User: The target is an Ig domain-containing protein from Streptomyces: MELGNTATGGAAPYTWTAAGLPAGLAIASATGTVTGAPTTAGTSNVTVTATDGAGRKASASFTWTVTAVGAGAPVLRNPGNQIAYVKKPVSLPIQATGGTAPYRWAADGLPAGLTLDTAKGVVTGTPTTWGMRTSRITLTDAAGRTATTDITWNVYF

The starting minibinder is: DNYPEYRLSDEELDELRRLKKKVKEKGHEKELYEFLREIMKKGPDKPEAISQTKKFIEELLKQ

Predicted starting complex, target first:
């Protein structure tokens, strides 16, 4: 049975699984179609397995090289809830992948005393008020595509 | 920006930190932070939040 995301020589219906797909990609079990947008550049060894209606399996392996990680919109990693203390300095780099560099960064709703470096995407400063705040970080890539993440800050004394 | 009414004076901050240290020394730090999280959820009534916190600390220190 030969597999190139199709199968021959078995009893329908077929189901499909895959191992080793680049992150961000998935295989449709009914059709064997791989969809999605890759999130990490690199070379992956992928094994695709078709199972026919009689439970018989065939597998094929191949290399999938991702070179165009910036083809889709950029993605922000949510850094989780942040704990801070009044008058204690903060330095929080925001992690991003994908999109087309350079990035431009914006923030709304940061605790008083904190600012965002719009070129580097680092939240820095020293909070001056205590309390819970929710801020929104926005990245805009060179192609004008955007991504956002919300950060909850708990600022204690 | 978000909640300017929650700004602590240097004197208030120092007092609160001294009281927090005493609570920790008595082994009640968990109860204090549970209380603080609830106060912070209820919103930005700065004068009431500080006075309520000091009163709660006084009760913890009596235990």

Nothing here is measured in a lab; structures and outcomes alike are computed.

The first candidate is L36E. Leu36, in the binder's second helix, rests against the target's Trp130, Tyr156 and Phe157. If we swap it, is the predicted hold any different?

Advisor: Yes, the binder is predicted to lose hold, and no reliable pose emerges. A charged glutamate probably suits this aromatic patch poorly. The starting sequence remains the working design.

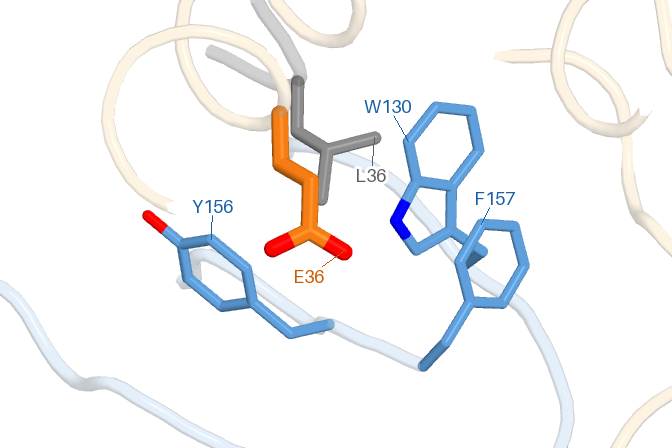
L36E beside the target's Trp130, Tyr156 and Phe157, with the old side chain gray, the new one orange and target residues blue. Only one of the repeated predictions is pictured each time, with dashes for its possible hydrogen bonds; the description keeps to bonds found in a majority of the models.

User: I'm deciding whether to order Y3H. The binder's Tyr3, in a loop, lies against the target's Arg133. Is predicted binding better or worse?

Advisor: Neither, so Tyr3 stays. His3 finds no lasting contact, while the binder's Met40 picks up the target's Met132. The tyrosine's contact seems dispensable.

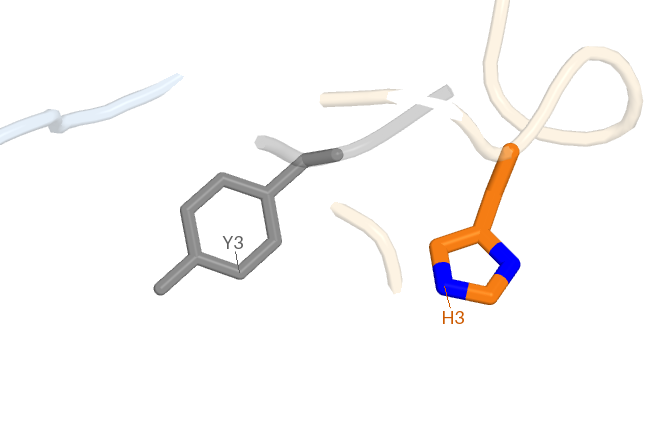
Y3H, with the old binder laid onto the new pose and no target residue near enough to draw.

User: How is binding affected by L8I/L36F? The binder's Leu8, in a loop, touches the target's Trp130, as Leu36 does.

Advisor: Very negatively, the predictions say, so both leucines stay. The model settles on no dependable pose. Both replacements are hydrophobic, which suggests shape matters too, but neither can be blamed alone.

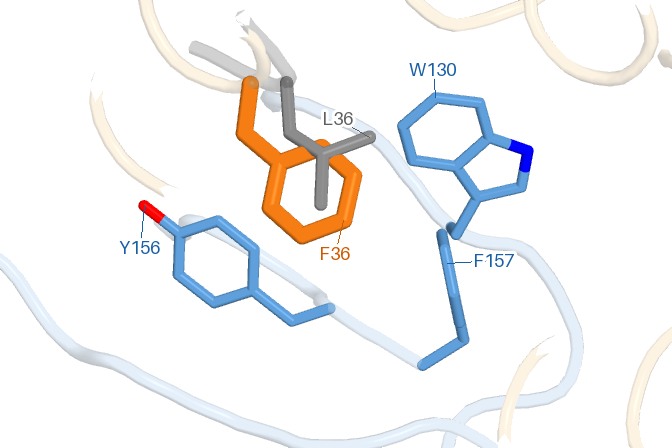
L36F with the target's Trp130, Tyr156 and Phe157.

User: Is it true that L16P/L36A would leave binding unaffected? The binder's Leu16, in the first helix, shares the target's Phe157 with Leu36.

Advisor: No, predicted binding drops sharply, and the pair is discarded. There is no trustworthy pose to inspect. Proline could disrupt the helix, alanine could leave a gap against the aromatic rings, or both.

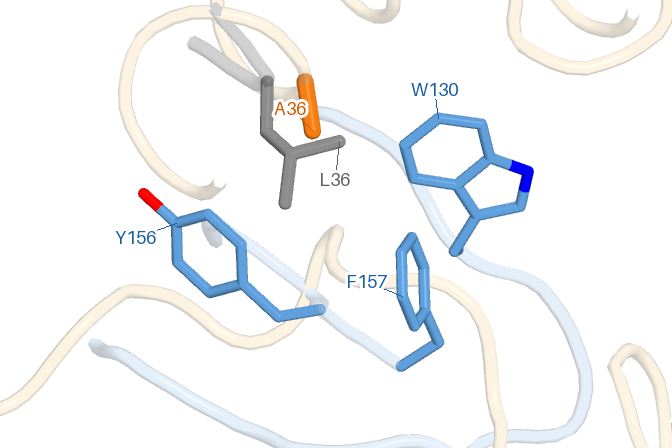
L36A, laid onto the earlier design's pose, with the target's Trp130, Tyr156 and Phe157.

User: What is the net effect of P4K/L8F? The binder's Pro4, in its short strand, has no stable target contact, and Leu8 touches Trp130.

Advisor: No net effect is predicted, and neither edit is kept. Lys4 stays out of contact, while Phe8 reaches the target's Val86 and Phe157 as well as Trp130. Position 8 apparently has room for a larger hydrophobic group.

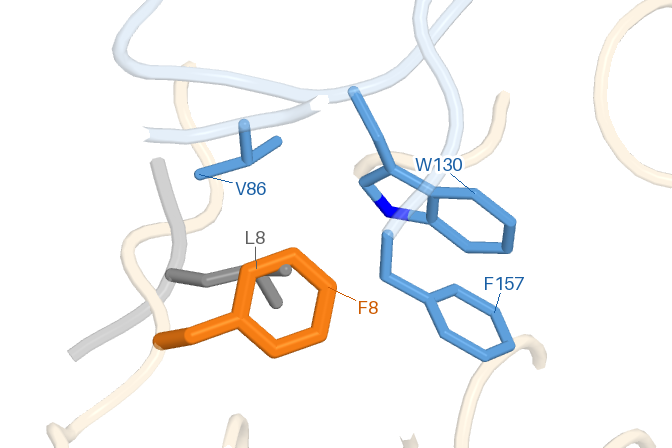
L8F with the target's Val86, Trp130 and Phe157.

User: Does N2Y/K41I leave binding unchanged? The binder's Asn2, in a loop, makes no regular contact, and Lys41, in the second helix, only grazes the target's Met132.

Advisor: Yes, predicted binding is essentially unchanged, so the working design stands. Tyr2 remains free, while Ile41 and the neighboring Met40 settle against Met132. Covering that methionine seems to add little.

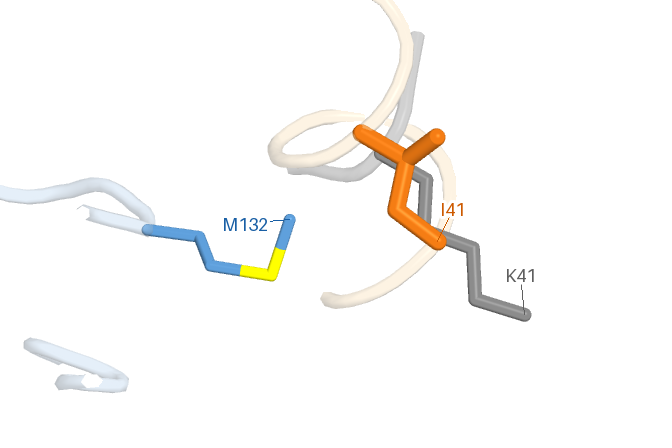
K41I with the target's Met132.

User: If we swap in P4V, replacing the strand proline that has no stable contact, does the binder hold on any differently?

Advisor: Yes, it is predicted to hold on much better, and this becomes the working design. Val4 lies against the target's Gly131 and forms a backbone hydrogen bond with Met132, while the binder's Tyr6 forms another with Trp130. The binder's Arg37 also gains the target's Tyr156 and Met40 gains Met132, though Ile50 leaves Trp130.

Proline lacks a backbone NH, whereas valine has one and favors strands, so the edit probably lets binder and target strands pair. Lysine brought no such gain alongside L8F, so removing proline may not be enough.

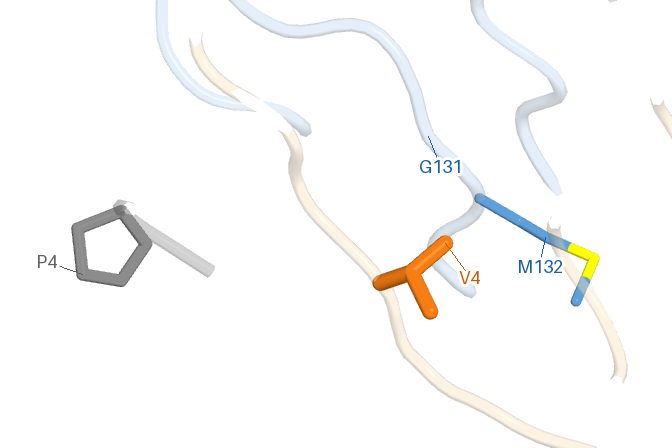
P4V with the target's Gly131 and Met132, the old binder laid onto the new pose.

User: I'm considering ordering Y6W/R17K. The binder's Tyr6 touches the target's Trp130 and bonds to it backbone to backbone. Arg17, in the first helix, hydrogen-bonds to the target's Val86 backbone and touches Phe157. Better or worse?

Advisor: Neither; predicted binding is about the same, and the pair is set aside. Trp6 preserves both interactions, while Lys17 keeps Phe157 but loses the hydrogen bond. The edits could each be neutral, or could offset one another.

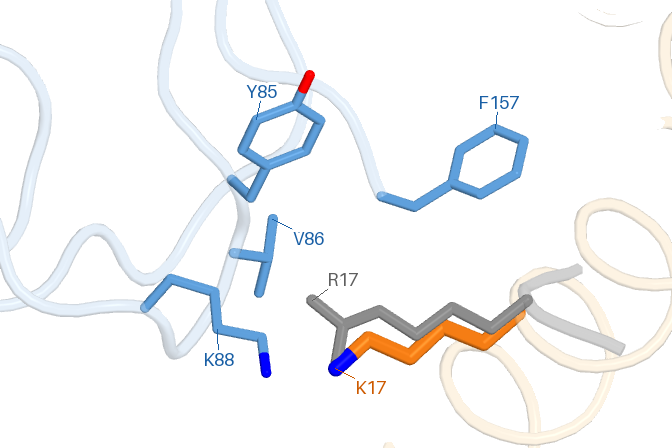
R17K with the target's Tyr85, Val86, Lys88 and Phe157.

User: How is binding affected by Y6V, which replaces that same strand tyrosine beside the target's Trp130?

Advisor: Negatively, by prediction, so Tyr6 stays. Val6 retains both the backbone bond and the contact with Trp130, but a small side chain may cover it less well than a ring. Elsewhere, among other shifts, the binder's Met40 loses Met132 and Arg17 nears the target's similarly charged Lys88.

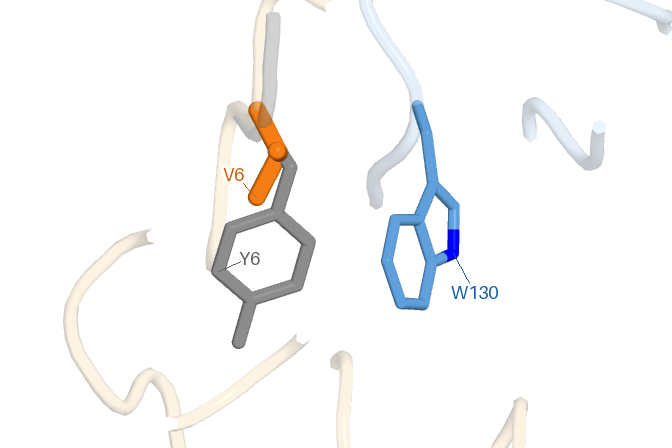
Y6V with the target's Trp130.

User: Is it true that D10E/A49V would leave binding unaffected? The binder's Asp10, in the first helix, forms a salt bridge with the target's Lys87, and Ala49, in the third, touches Trp130.

Advisor: Yes, it is predicted to be essentially unaffected, and neither edit carries forward. Glu10 keeps the salt bridge and Val49 stays on Trp130. The binder's Leu16 gains Trp130, while Glu5 slips off the target's Thr129. Both replacements preserve the original chemistry, which may explain the tolerance.

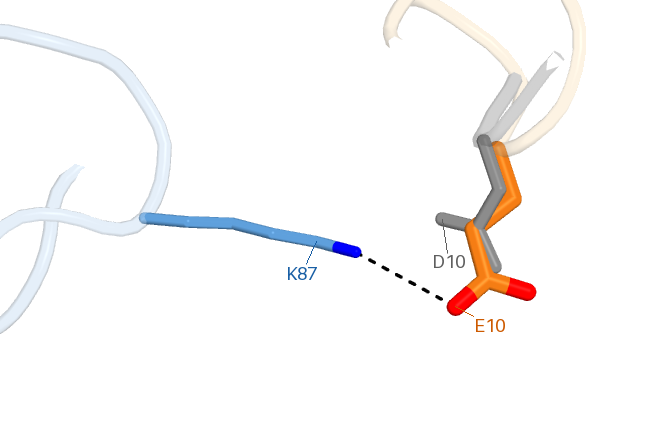
D10E with the target's Lys87.

User: What is the net effect of V4P/E59K? The binder's Val4 touches the target's Gly131 and pairs with Met132; Glu59, in the third helix, has no persistent contact.

Advisor: A large predicted loss, so the working design is retained. Pro4 gives up both interactions, Lys59 makes none, and the binder's Ile50 returns to Trp130. Since P4V alone helped so much, its reversal is the likely cause, though E59K is untested separately.

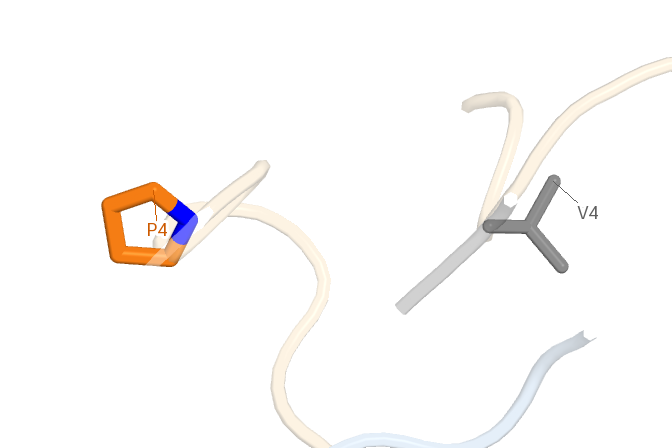
V4P, with the old binder laid onto the new pose and no target residue within drawing range.

User: Does L8K/R17H leave binding unchanged? The binder's Leu8 rests on the target's Trp130, and Arg17 engages Val86 and Phe157.

Advisor: No, predicted binding falls steeply, and both edits are dropped. No convincing pose appears. Lysine may bring charge into a hydrophobic site, and histidine may lack arginine's reach, but their effects cannot be separated.

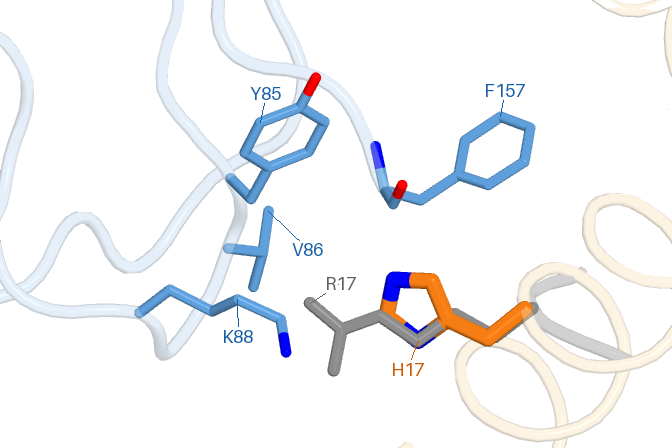
R17H, laid onto the earlier design's pose, with the target's Tyr85, Val86, Lys88 and Phe157.

User: If we swap in R7S/M40N, is the hold any different? The binder's Arg7, in a loop, touches the target's Thr129. Met40, in the second helix, spans the target's Trp130, Gly131, Met132, Asn154 and Tyr156.

Advisor: Not really; the prediction is much as before, so neither is adopted. Ser7 just brushes the target's Thr128 and Thr129. Asn40 hydrogen-bonds to Trp130, Asn154 and the Gly131 backbone, while the binder's Arg37 leaves Tyr156. The new polar bonds plausibly make up for lost hydrophobic contact.

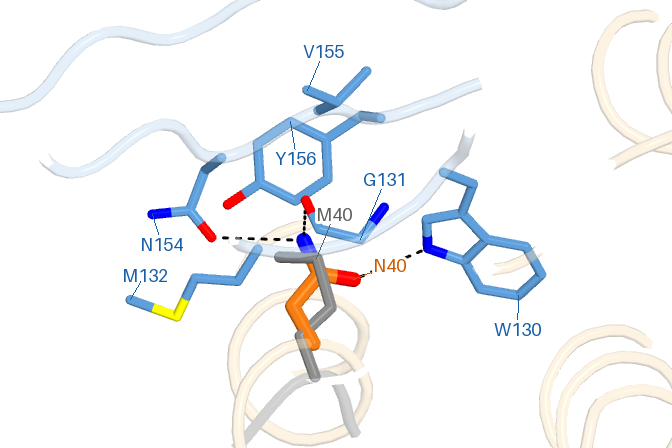
M40N with the target's Trp130, Gly131, Met132, Asn154, Val155 and Tyr156.

User: I'm weighing an order for R37K. The binder's Arg37, in the second helix, leans on the target's Tyr156. Is it better or worse than the working design?

Advisor: Neither, as modelled, so Arg37 stays. Lys37 also lies against Tyr156, suggesting that either long, positive side chain serves.

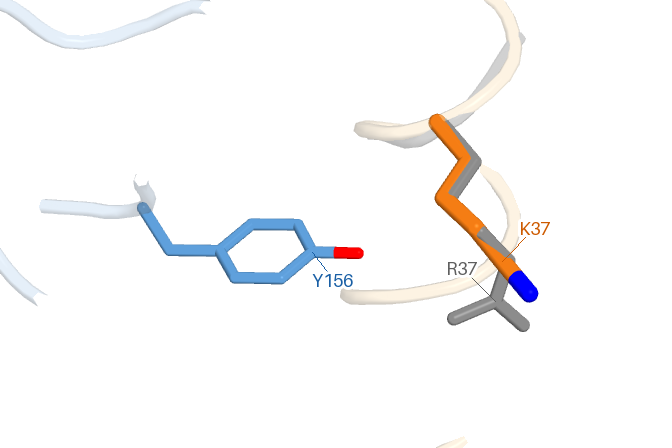
R37K with the target's Tyr156.

User: How is binding affected by Y3N/Y6W? The binder's Tyr3 touches the target's Arg133, and Tyr6 pairs with and rests on Trp130.

Advisor: Positively, in the predictions, and this becomes the working design. Asn3 keeps Arg133 and adds a hydrogen bond to the target's Thr134 backbone, while Trp6 preserves both interactions with Trp130. Between them, the binder's Glu5 gains hydrogen bonds to the target's Thr129 and Ala112 backbone.

These bonds probably secure the paired strand. Y6W gave no gain alongside R17K, which hints at a role for Asn3, but neither edit is isolated.

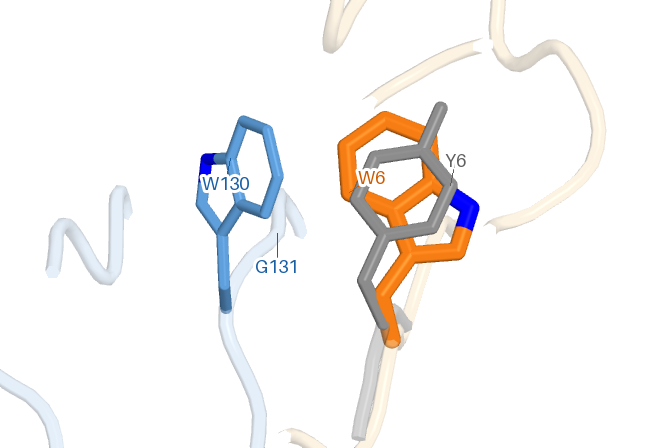
Y6W with the target's Trp130 and Gly131.

User: Is it true that L36A/M40N would leave binding unaffected? The binder's Leu36 touches the target's Trp130, Tyr156 and Phe157, and Met40 stretches from Trp130 to Tyr156.

Advisor: No, predicted binding drops heavily, and the pair is rejected. Ala36 reaches only Tyr156, Asn40 forms the same hydrogen bonds as before, and the binder's Arg37 leaves Tyr156. Since M40N was tolerated alongside R7S, losing leucine's contacts with Trp130 and Phe157 is the likelier cause, though the edits may compound each other.

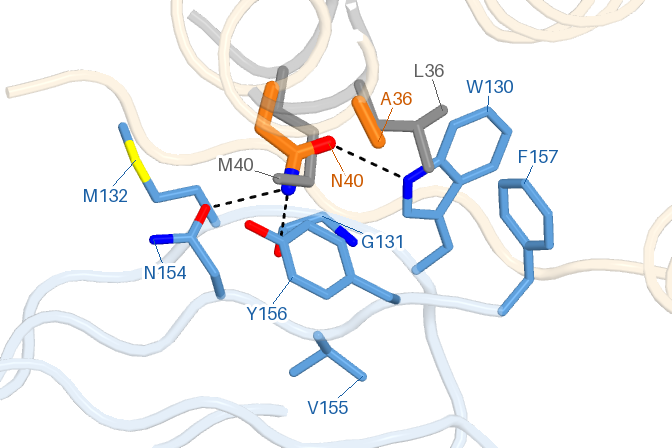
M40N and L36A with the target's Trp130, Gly131, Met132, Asn154, Val155, Tyr156 and Phe157.

User: Which design comes out best, and what does this target want?

Advisor: The best carries Y3N/P4V/Y6W and is predicted to bind far better than the start: DNNVEWRLSDEELDELRRLKKKVKEKGHEKELYEFLREIMKKGPDKPEAISQTKKFIEELLKQ

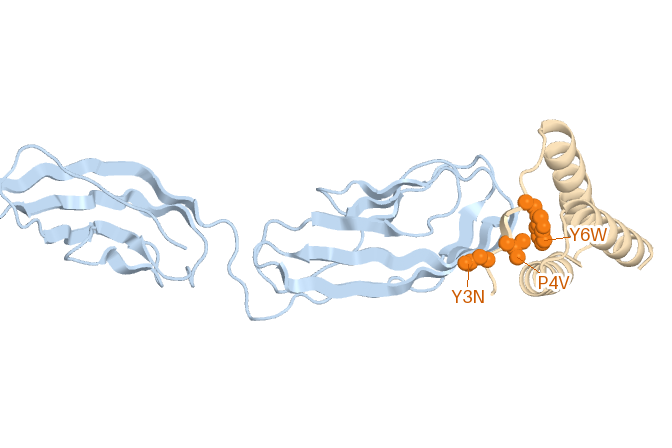
The whole final complex, with the target pale blue, the binder pale orange and side chains that differ from the start as orange spheres.

The predictions favor a binder strand paired with the target's Trp130 and Met132 backbone. That means strand-friendly valine at binder position 4 and an aromatic ring at 6, with Asn3 and Glu5 supplying hydrogen bonds alongside.

They also favor hydrophobic cover for the target's Trp130, Tyr156 and Phe157. Leu36 touches all three, supported by the binder's Leu8, Leu13, Leu16 and Tyr33. Around that core, an acidic residue at binder position 10 meets the target's Lys87, position 37 takes arginine or lysine, and 40 appears to accept methionine or a hydrogen-bonding asparagine.

The predictions argue against proline at 4, valine at 6 and replacing Leu36, since every candidate that changes it fares worse. On weaker evidence from paired edits, they also discourage lysine or isoleucine at 8, proline at 16 and histidine at 17.